The target is a cytoplasmic protein from Galdieria.

Target sequence: MSQSDLILNIRLIKSFEYRNIKYLLLKNVSPSTTGKELKELIDNKIRSQPNLASFLNCAFDTIKVYTLSDQSFKDQSLVINFDHEDWIIGDSETLESKGVSNGAEISYFNMEQYQNFKKNPVTKW

Starting binder sequence: QSEIKKLIKILRRIARKIRILIKRLKESDDDEESKDLLIDLQVQIELYQELRKQLIEEIKNNQ

The two are predicted to dock like this:
Amino acid sequence: MSQSDLILNIRLIKSFEYRNIKYLLLKNVSPSTTGKELKELIDNKIRSQPNLASFLNCAFDTIKVYTLSDQSFKDQSLVINFDHEDWIIGDSETLESKGVSNGAEISYFNMEQYQNFKKNPVTKW
Amino acid sequence: QSEIKKLIKILRRIARKIRILIKRLKESDDDEESKDLLIDLQVQIELYQELRKQLIEEIKNNQ
Repeated sequence: MSQSDLILNIRLIKSFEYRNIKYLLLKNVSPSTTGKELKELIDNKIRSQPNLASFLNCAFDTIKVYTLSDQSFKDQSLVINFDHEDWIIGDSETLESKGVSNGAEISYFNMEQYQNFKKNPVTKW
Repeated sequence: QSEIKKLIKILRRIARKIRILIKRLKESDDDEESKDLLIDLQVQIELYQELRKQLIEEIKNNQ
């Protein structure tokens, strides 16, 4: 059974305050993929897309689930969901262990920027 | 069966995001914003198409 595939909707957050977010699609992702492995997959995808060149030096280090496929609809205008700290995916944790399934939205960002924004969540555009 | 329901829910959310992106693209006066919105729209359309294929397969497998 080598075809256990997820399609993931990745949200690259360069800036929380200015809402500098870009989307990329990862296909054929194993549910057993770890947070560390997912970061490597995303980084490789960023390198392969010229329109994402400005995202190569964002010091992305943290993956957090934004929505799960079995959740209620959420307002897609939110930059990040503060309510679910347990949705941060550790480097050794698998996607399936965090409930990630097909079509999940996953944010990739810098933890220090996230913590700073969490203290004072004022957007600047 | 429950996989079918999950896929329907996510497809509806993606469709809503697509409609919002189309509206923003129509309202945009800035060329750089329009290019970014078009790229984001293309990603969401591809995602929709791939998940729709999987929904059809799930329906066939559960008949």

All structures and binding outcomes here are computed predictions, not measurements.

Trial 1. In which direction does binding move when the starting binder takes Val43 to Tyr, Glu46 to Tyr and Leu47 to Gln?

Result: Downward; predicted binding deteriorates sharply. In the starting design, these second-helix residues cover the target's strands: Val43 meets Tyr23 and Leu24, Glu46 meets Leu25 and forms a salt bridge with Lys27, and Leu47 lies against Ile7, Asn9 and Leu25. The variant cannot be placed reliably, so its contacts are unknown. Crowding, lost charge and a polar group on a greasy patch are all possible causes. The starting design remains the current lead.

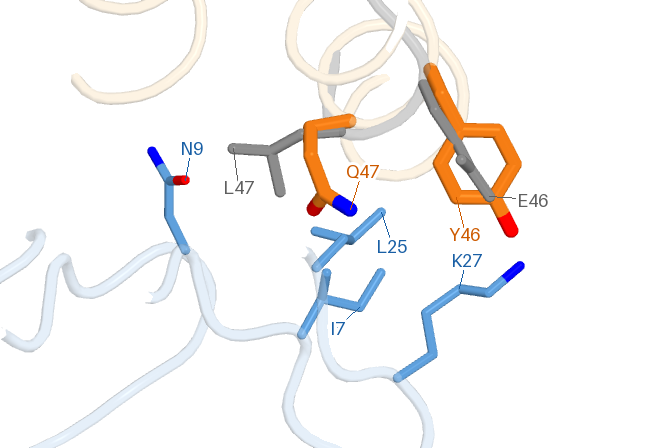
Glu46 to Tyr and Leu47 to Gln, laid onto the earlier pose, with old side chains gray, new ones orange and target Ile7, Asn9, Leu25 and Lys27 blue. Only one of the repeated predictions is pictured each time, with dashes for its possible hydrogen bonds; a bond that most other predictions lack is treated as absent in the text.

Trial 2. Would a variant with Arg16 to Val and Asp40 to Asn bind more weakly than the current lead, or more strongly?

Result: Much more strongly, the prediction says. Binder Asp40 simply rests against target Tyr23, whereas Asn40 also hydrogen-bonds to the backbone of target Ile21 and Tyr23. An amide can both donate and accept hydrogen bonds, which suits exposed strand backbone. Position 16, on the first helix, has little contact before or after, so Asn40 is the likelier cause, though it is not tested alone. Both mutations carry forward.

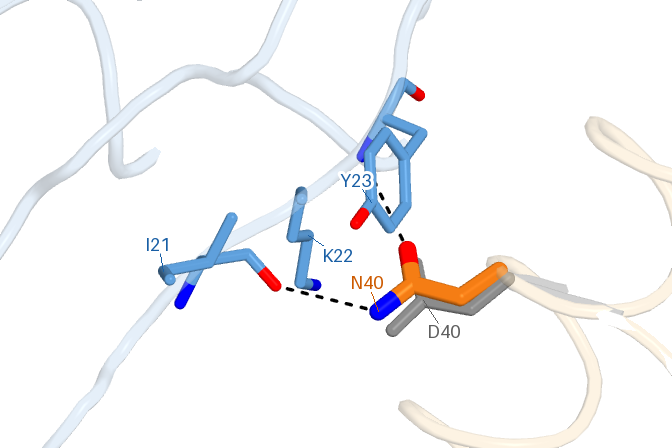
Asp40 to Asn beside target Ile21, Lys22 and Tyr23.

Trial 3. How would you describe the impact of Leu21 to Tyr and Leu47 to Phe on binding?

Result: Positive, as modelled. Binder Leu21 has no lasting contact, but Tyr21 reaches target Tyr23. Phe47 keeps the leucine's contacts with target Ile7, Asn9 and Leu25 and extends to Gly103. The larger aromatic side chains plausibly fill space that the leucines leave open. This variant becomes the current lead.

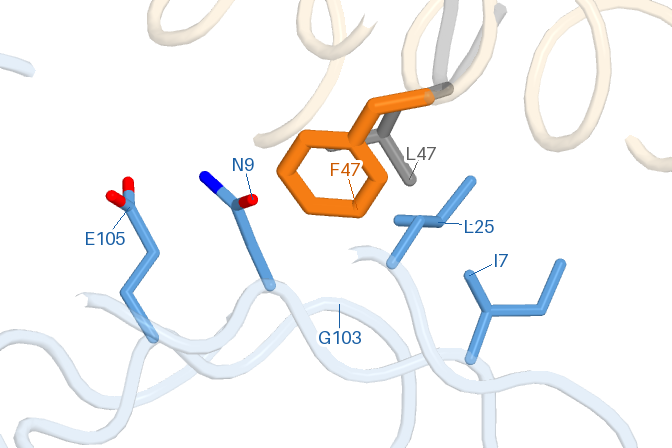
Leu47 to Phe among target Ile7, Asn9, Leu25, Gly103 and Glu105.

Trial 4. Which way does binding go with Val43 to Leu and Glu46 to Trp?

Result: Steeply downward in the prediction. Binder Leu43 keeps target Tyr23 but loses Leu24, and Trp46 still covers target Leu25 but cannot replace the salt bridge to Lys27. Binder Asn40 also loses its hydrogen bond to the target's Tyr23 backbone. The missing charge and added bulk may both contribute. Neither mutation is kept.

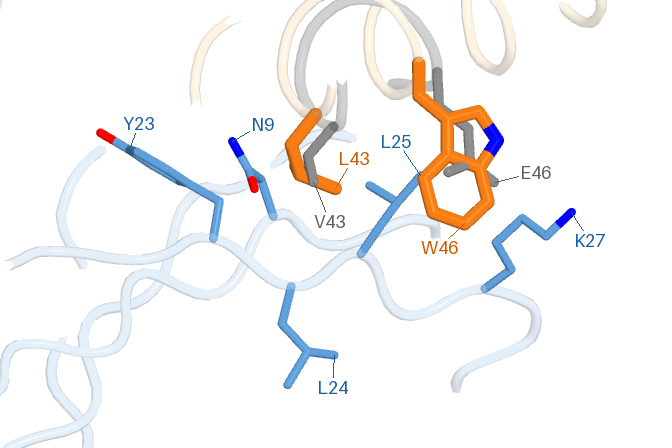
Val43 to Leu and Glu46 to Trp near target Tyr23, Leu24, Leu25 and Lys27.

Trial 5. Would Val16 to Arg, Lys17 to Met and Ile39 to Glu make binding weaker or stronger?

Result: Stronger, by the prediction. Binder Ile39 only grazes target Asn51, while Glu39 forms a salt bridge with target Lys22, which binder Asn40 now also touches. Met17 gives up the lysine's salt bridge to target Glu105 and hydrogen bond to Gln76, and lies against Gln76 instead. Restoring Arg16 loosens a contact that Val16 has by now made with target Phe73. The new charge pair and packing may outweigh these losses. All three mutations enter the current lead.

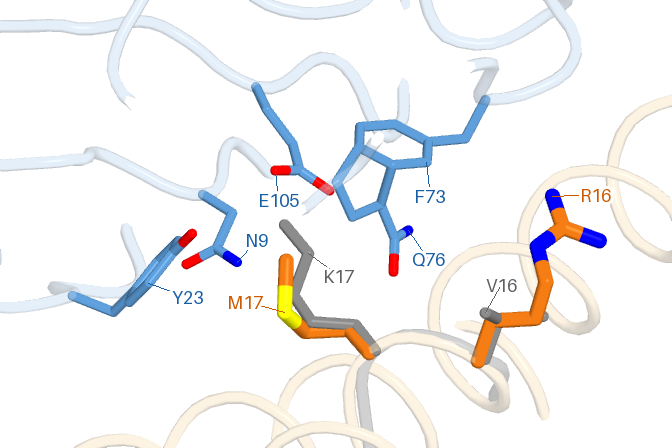
Lys17 to Met and Val16 to Arg near target Phe73, Gln76 and Glu105.

Trial 6. What impact do Glu3 to Lys and Arg24 to Glu have on binding?

Result: A strongly negative one is predicted. Binder position 3 loses its contact with target Met1, and position 24 has no stable contact in either form. The binder nevertheless shifts: its Ile10 leaves target Gly103, and its Arg13 loses a hydrogen bond to that residue's backbone. Reversing charges on the first helix may alter how it settles, but local contacts do not explain so large a drop. The current lead stands.

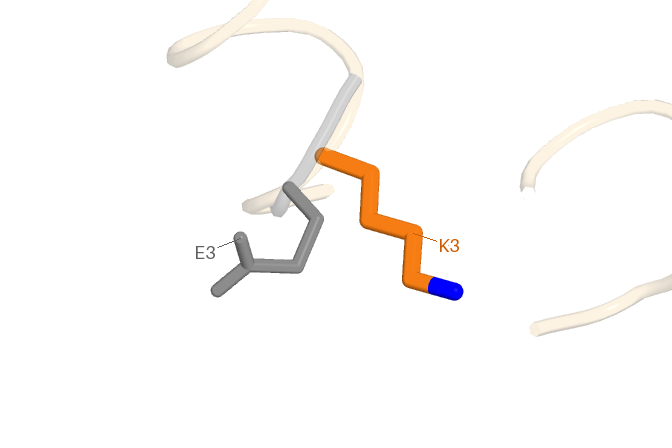
Glu3 to Lys, with the old binder laid onto the new pose and no target residue near enough to draw.

Trial 7. In which direction, if any, do Leu37 to Ile, Asn40 to His and Asn61 to Ala move binding?

Result: Downward; computed binding deteriorates. Binder positions 37 and 61 make no lasting contact either way. His40 keeps the backbone hydrogen bond to target Ile21 but loses the one to Tyr23, suggesting that the ring fits this strand less well than the amide. Salt bridges from binder Arg13 to target Glu105 and from binder Asp36 to target Lys22 also disappear. The mutations are dropped.

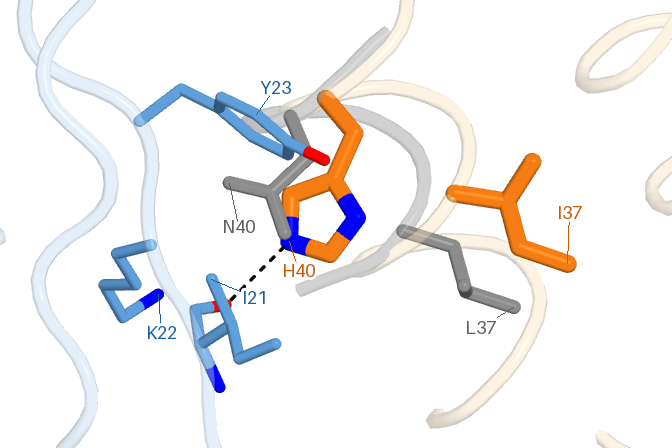
Asn40 to His and Leu37 to Ile with target Ile21, Lys22 and Tyr23.

Trial 8. Is binding weaker or stronger with Ile10 to Arg, Tyr21 to Ile and Leu51 to Ile?

Result: Weaker, as modelled. Binder Ile10 sits against target Ser69 and Gly103; Arg10 hydrogen-bonds to target Thr67 and the backbone of Leu68 and Gly103, and pairs with Glu105. However, binder Arg13 loses its own bond to Gly103, so the arginines may compete. Binder Ile21 also loses the tyrosine's contact with target Tyr23, while position 51 stays marginal. New polar contacts need not bring a net gain, and the current lead is unchanged.

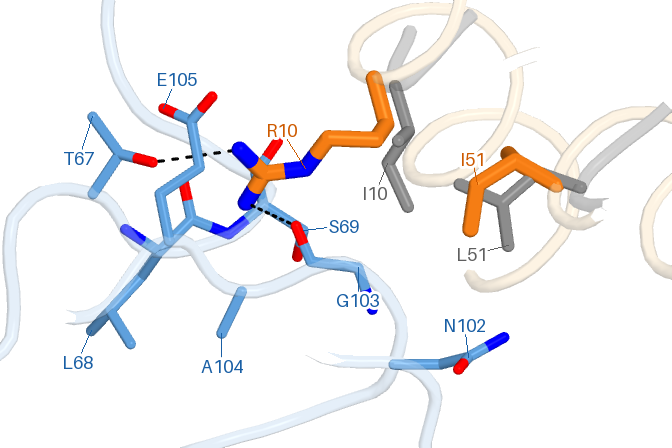
Ile10 to Arg and Leu51 to Ile near target Thr67, Leu68, Ser69, Asn102, Gly103 and Glu105.

Trial 9. How do Arg24 to Glu and Leu51 to Met affect binding?

Result: Very negatively, in the prediction. Binder Met51 settles against target Ile7, Asn102 and Gly103, which leucine only brushes. Yet the pose shifts, and binder Ile10 and Arg13 lose the same Gly103 interactions as in trial 6. Both trials include Arg24 to Glu, making it the suspect, perhaps through longer-range electrostatics, since neither side chain holds a target contact. Neither mutation is retained.

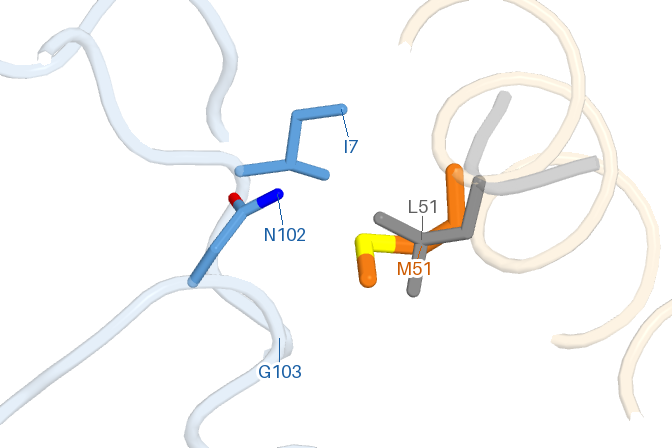
Leu51 to Met beside target Ile7, Asn102 and Gly103.

Trial 10. Which way, if any, does binding move with Lys9 to Arg and Gln44 to Tyr?

Result: Neither way; predicted binding is about the same. Binder position 9 only skims target Asp70 in both forms. Tyr44 stays against target Tyr23 and exchanges the glutamine's hydrogen bond to Asn9 for one to Glu105. Binder Tyr21 gains a hydrogen bond to target Tyr23 as binder Asn40 loses its bond to that residue's backbone. The exchanges appear to cancel, and the current lead stays.

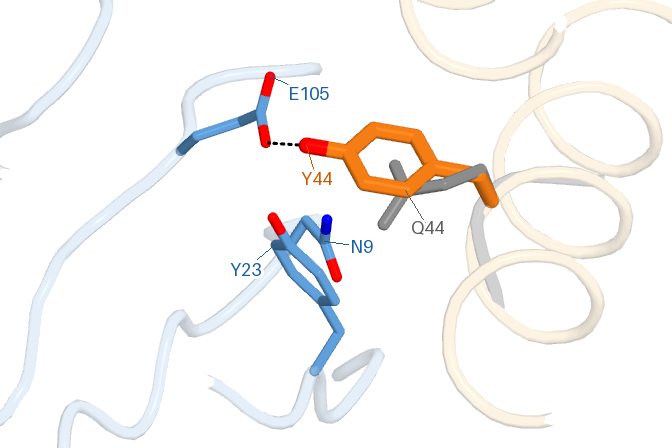
Gln44 to Tyr with target Asn9, Tyr23 and Glu105.

Trial 11. Would Phe47 to Tyr and Leu51 to Val give weaker or stronger binding than the current lead?

Result: Far weaker binding is expected. Binder Tyr47 keeps the phenylalanine's contacts and adds a hydrogen bond to the backbone of target Gly103, while Val51 withdraws from faint contacts with target Asn102 and Gly103. These changes do not explain the large loss. Stripping water from the hydroxyl could be costly, and valine supports a helix less well than leucine. The variant is set aside.

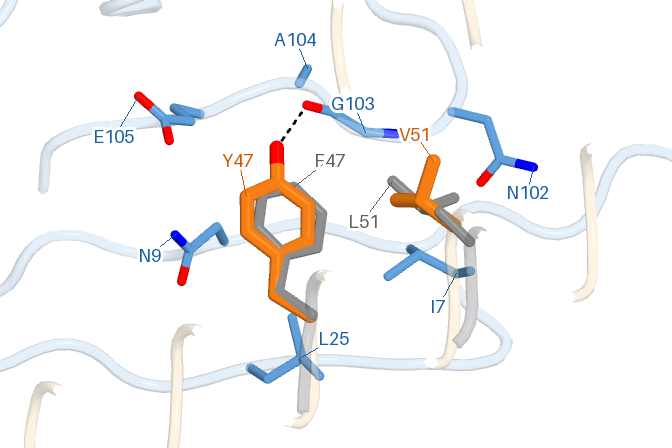
Phe47 to Tyr and Leu51 to Val among target Ile7, Asn9, Leu25, Asn102 and Gly103.

Trial 12. What is the effect on binding of Arg13 to Lys and Gln54 to Met?

Result: Negative, as computed. Binder Arg13 lies against target Thr67, hydrogen-bonds to the Gly103 backbone and forms a salt bridge with Glu105. Lys13 has the same charge but makes only glancing contacts, suggesting that arginine's reach and branched hydrogen-bonding group matter. Met54 trades a hydrogen bond to target Asn102 for packing against Ile7 and Asn102, which may also contribute. Both mutations are discarded.

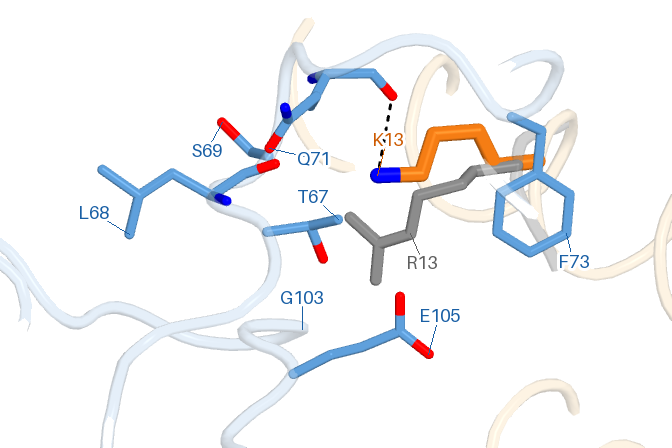
Arg13 to Lys near target Thr67, Leu68, Ser69, Gln71, Gly103 and Glu105.

Trial 13. In which direction does binding move with Glu3 to Lys, Met17 to Leu and Gln44 to Val?

Result: No clear change is predicted. Binder Lys3 loses target Met1, and position 17 moves from target Gln76 to Tyr23. Val44 keeps Tyr23 but forfeits the hydrogen bond to target Asn9. New nonpolar contact, including binder Val43 against target Leu25, may compensate. That Lys3 is tolerated here points further toward Glu24 as the problem in trial 6. The current lead is retained.

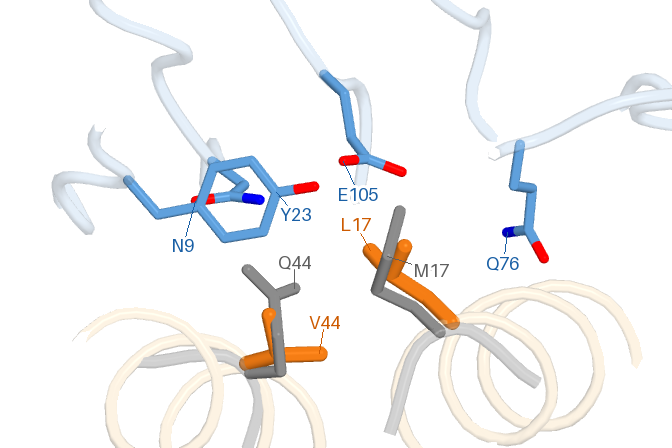
Met17 to Leu and Gln44 to Val with target Asn9, Tyr23, Gln76 and Glu105.

Trial 14. Would a variant with Leu7 to Glu, Arg13 to Leu and Glu46 to Lys bind more weakly or more strongly?

Result: Much more weakly, by the prediction. Binder Leu13 cannot make arginine's polar contacts with target Gly103 and Glu105, and Lys46 puts a positive charge where glutamate paired with target Lys27. The binder adopts another pose, in which its Glu7, replacing a leucine that hardly reached target Asn102, pairs with Lys27 instead. Losing the original charge pairs probably unseats it. Nothing carries forward.

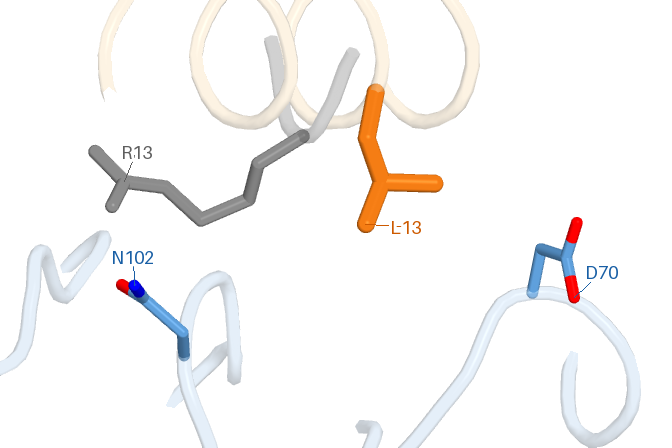
Arg13 to Leu near target Asp70 and Asn102, with the old binder laid onto the new pose.

Trial 15. How would you describe the impact of Lys6 to Phe and Phe47 to Asp?

Result: Severely negative for modelled binding. Binder Phe47 covers target Ile7, Asn9, Leu25, Gly103 and Glu105, a patch likely to reject a small, charged carboxylate. The binder docks differently, with Asp47 finding target Lys22 and the Tyr23 backbone. Phe6, replacing a lysine at the fringe of target Asp70, takes over Ile7 and Gly103, consistent with that surface favoring a nonpolar ring. The current lead holds.

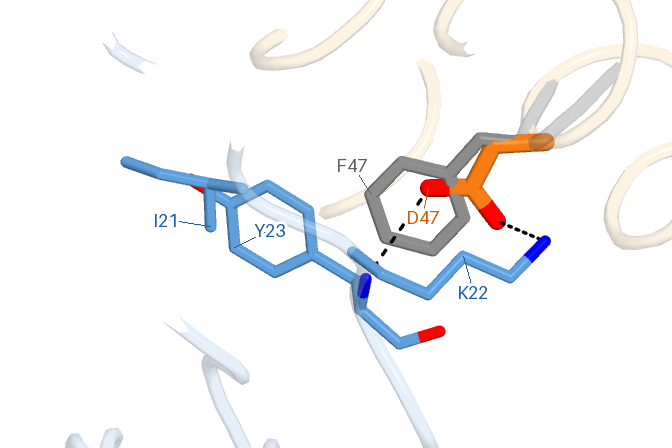
Phe47 to Asp near target Ile21, Lys22 and Tyr23, with the old binder laid onto the new pose.

Trial 16. Which way do Glu46 to Ser, Phe47 to Ser and Glu50 to Phe take binding?

Result: Downward; predicted binding deteriorates greatly. Binder Glu46 and Glu50 both form salt bridges with target Lys27, and neither replacement can. Ser46 scarcely reaches target Leu25, and Ser47 retains only Leu25 from the ring's broad footprint. Phe50 spreads over target Ile7, Leu25 and Lys27, but apparently cannot make up for the lost charges and vacated space. These mutations are not adopted.

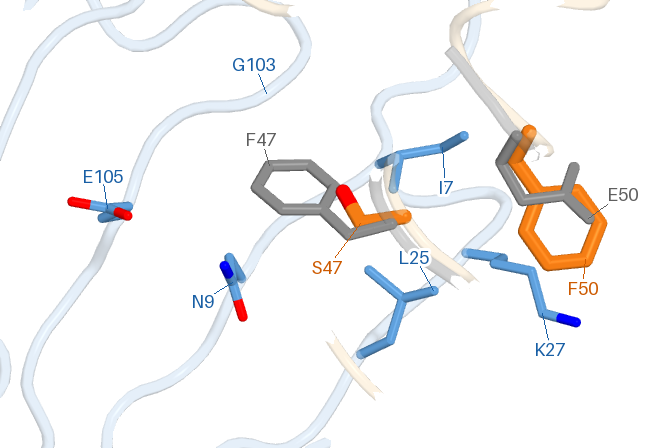
Phe47 to Ser and Glu50 to Phe among target Ile7, Asn9, Leu25, Lys27 and Gly103.

Trial 17. Is binding weaker or stronger after Phe47 to Trp, Leu51 to Ala and Glu58 to Asp?

Result: Far weaker, as computed. Binder Trp47 keeps most of the phenylalanine's neighbors but loses target Ile7, and the shorter Ala51 and Asp58 lose contacts that were already faint. Binder Gln54 no longer hydrogen-bonds to target Asn102, and binder Met17 leaves target Gln76. The larger ring may fit poorly, though its effect cannot be separated from the others. The current lead stays.

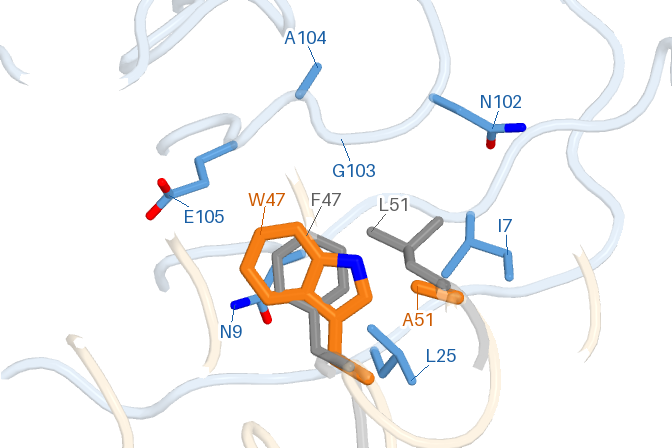
Phe47 to Trp and Leu51 to Ala among target Ile7, Asn9, Leu25, Asn102 and Gly103.

The best design overall comes from trial 5. It differs from the start by Lys17 to Met, Leu21 to Tyr, Ile39 to Glu, Asp40 to Asn and Leu47 to Phe, and is predicted to bind far better, with a confidently modelled interface.

Final binder sequence: QSEIKKLIKILRRIARMIRIYIKRLKESDDDEESKDLLENLQVQIEFYQELRKQLIEEIKNNQ

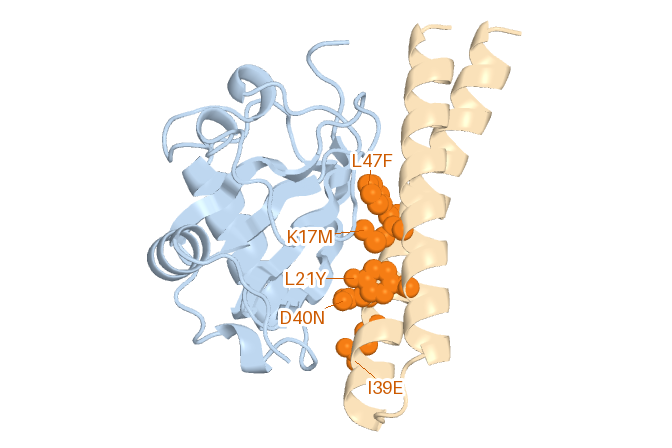
The whole final complex, with the target pale blue, the binder pale orange and side chains that differ from the start as orange spheres.

The predictions favor a binder whose second helix lays Phe47 over target Ile7, Asn9, Leu25 and Gly103, and a compact Val43 against target Tyr23 and Leu24. An amide at binder position 40 suits the backbone of target Ile21 and Tyr23. Acidic binder residues flank this center, with 36 and 39 pairing with target Lys22, and 46 and 50 with target Lys27. On the first helix, the predictions favor Arg13 for target Thr67, Gly103 and Glu105, and an aromatic residue at 21 for target Tyr23. Binder positions 17 and 44 appear more tolerant.

Because the mutations come in groups, individual preferences remain inferences. With that caution, the predictions argue against replacing Phe47 with something small, polar or bulkier, removing the acid at 46, exchanging Arg13 or Asn40, placing another arginine at 10, or reversing the charge at 24, even though that position makes no lasting contact with the target.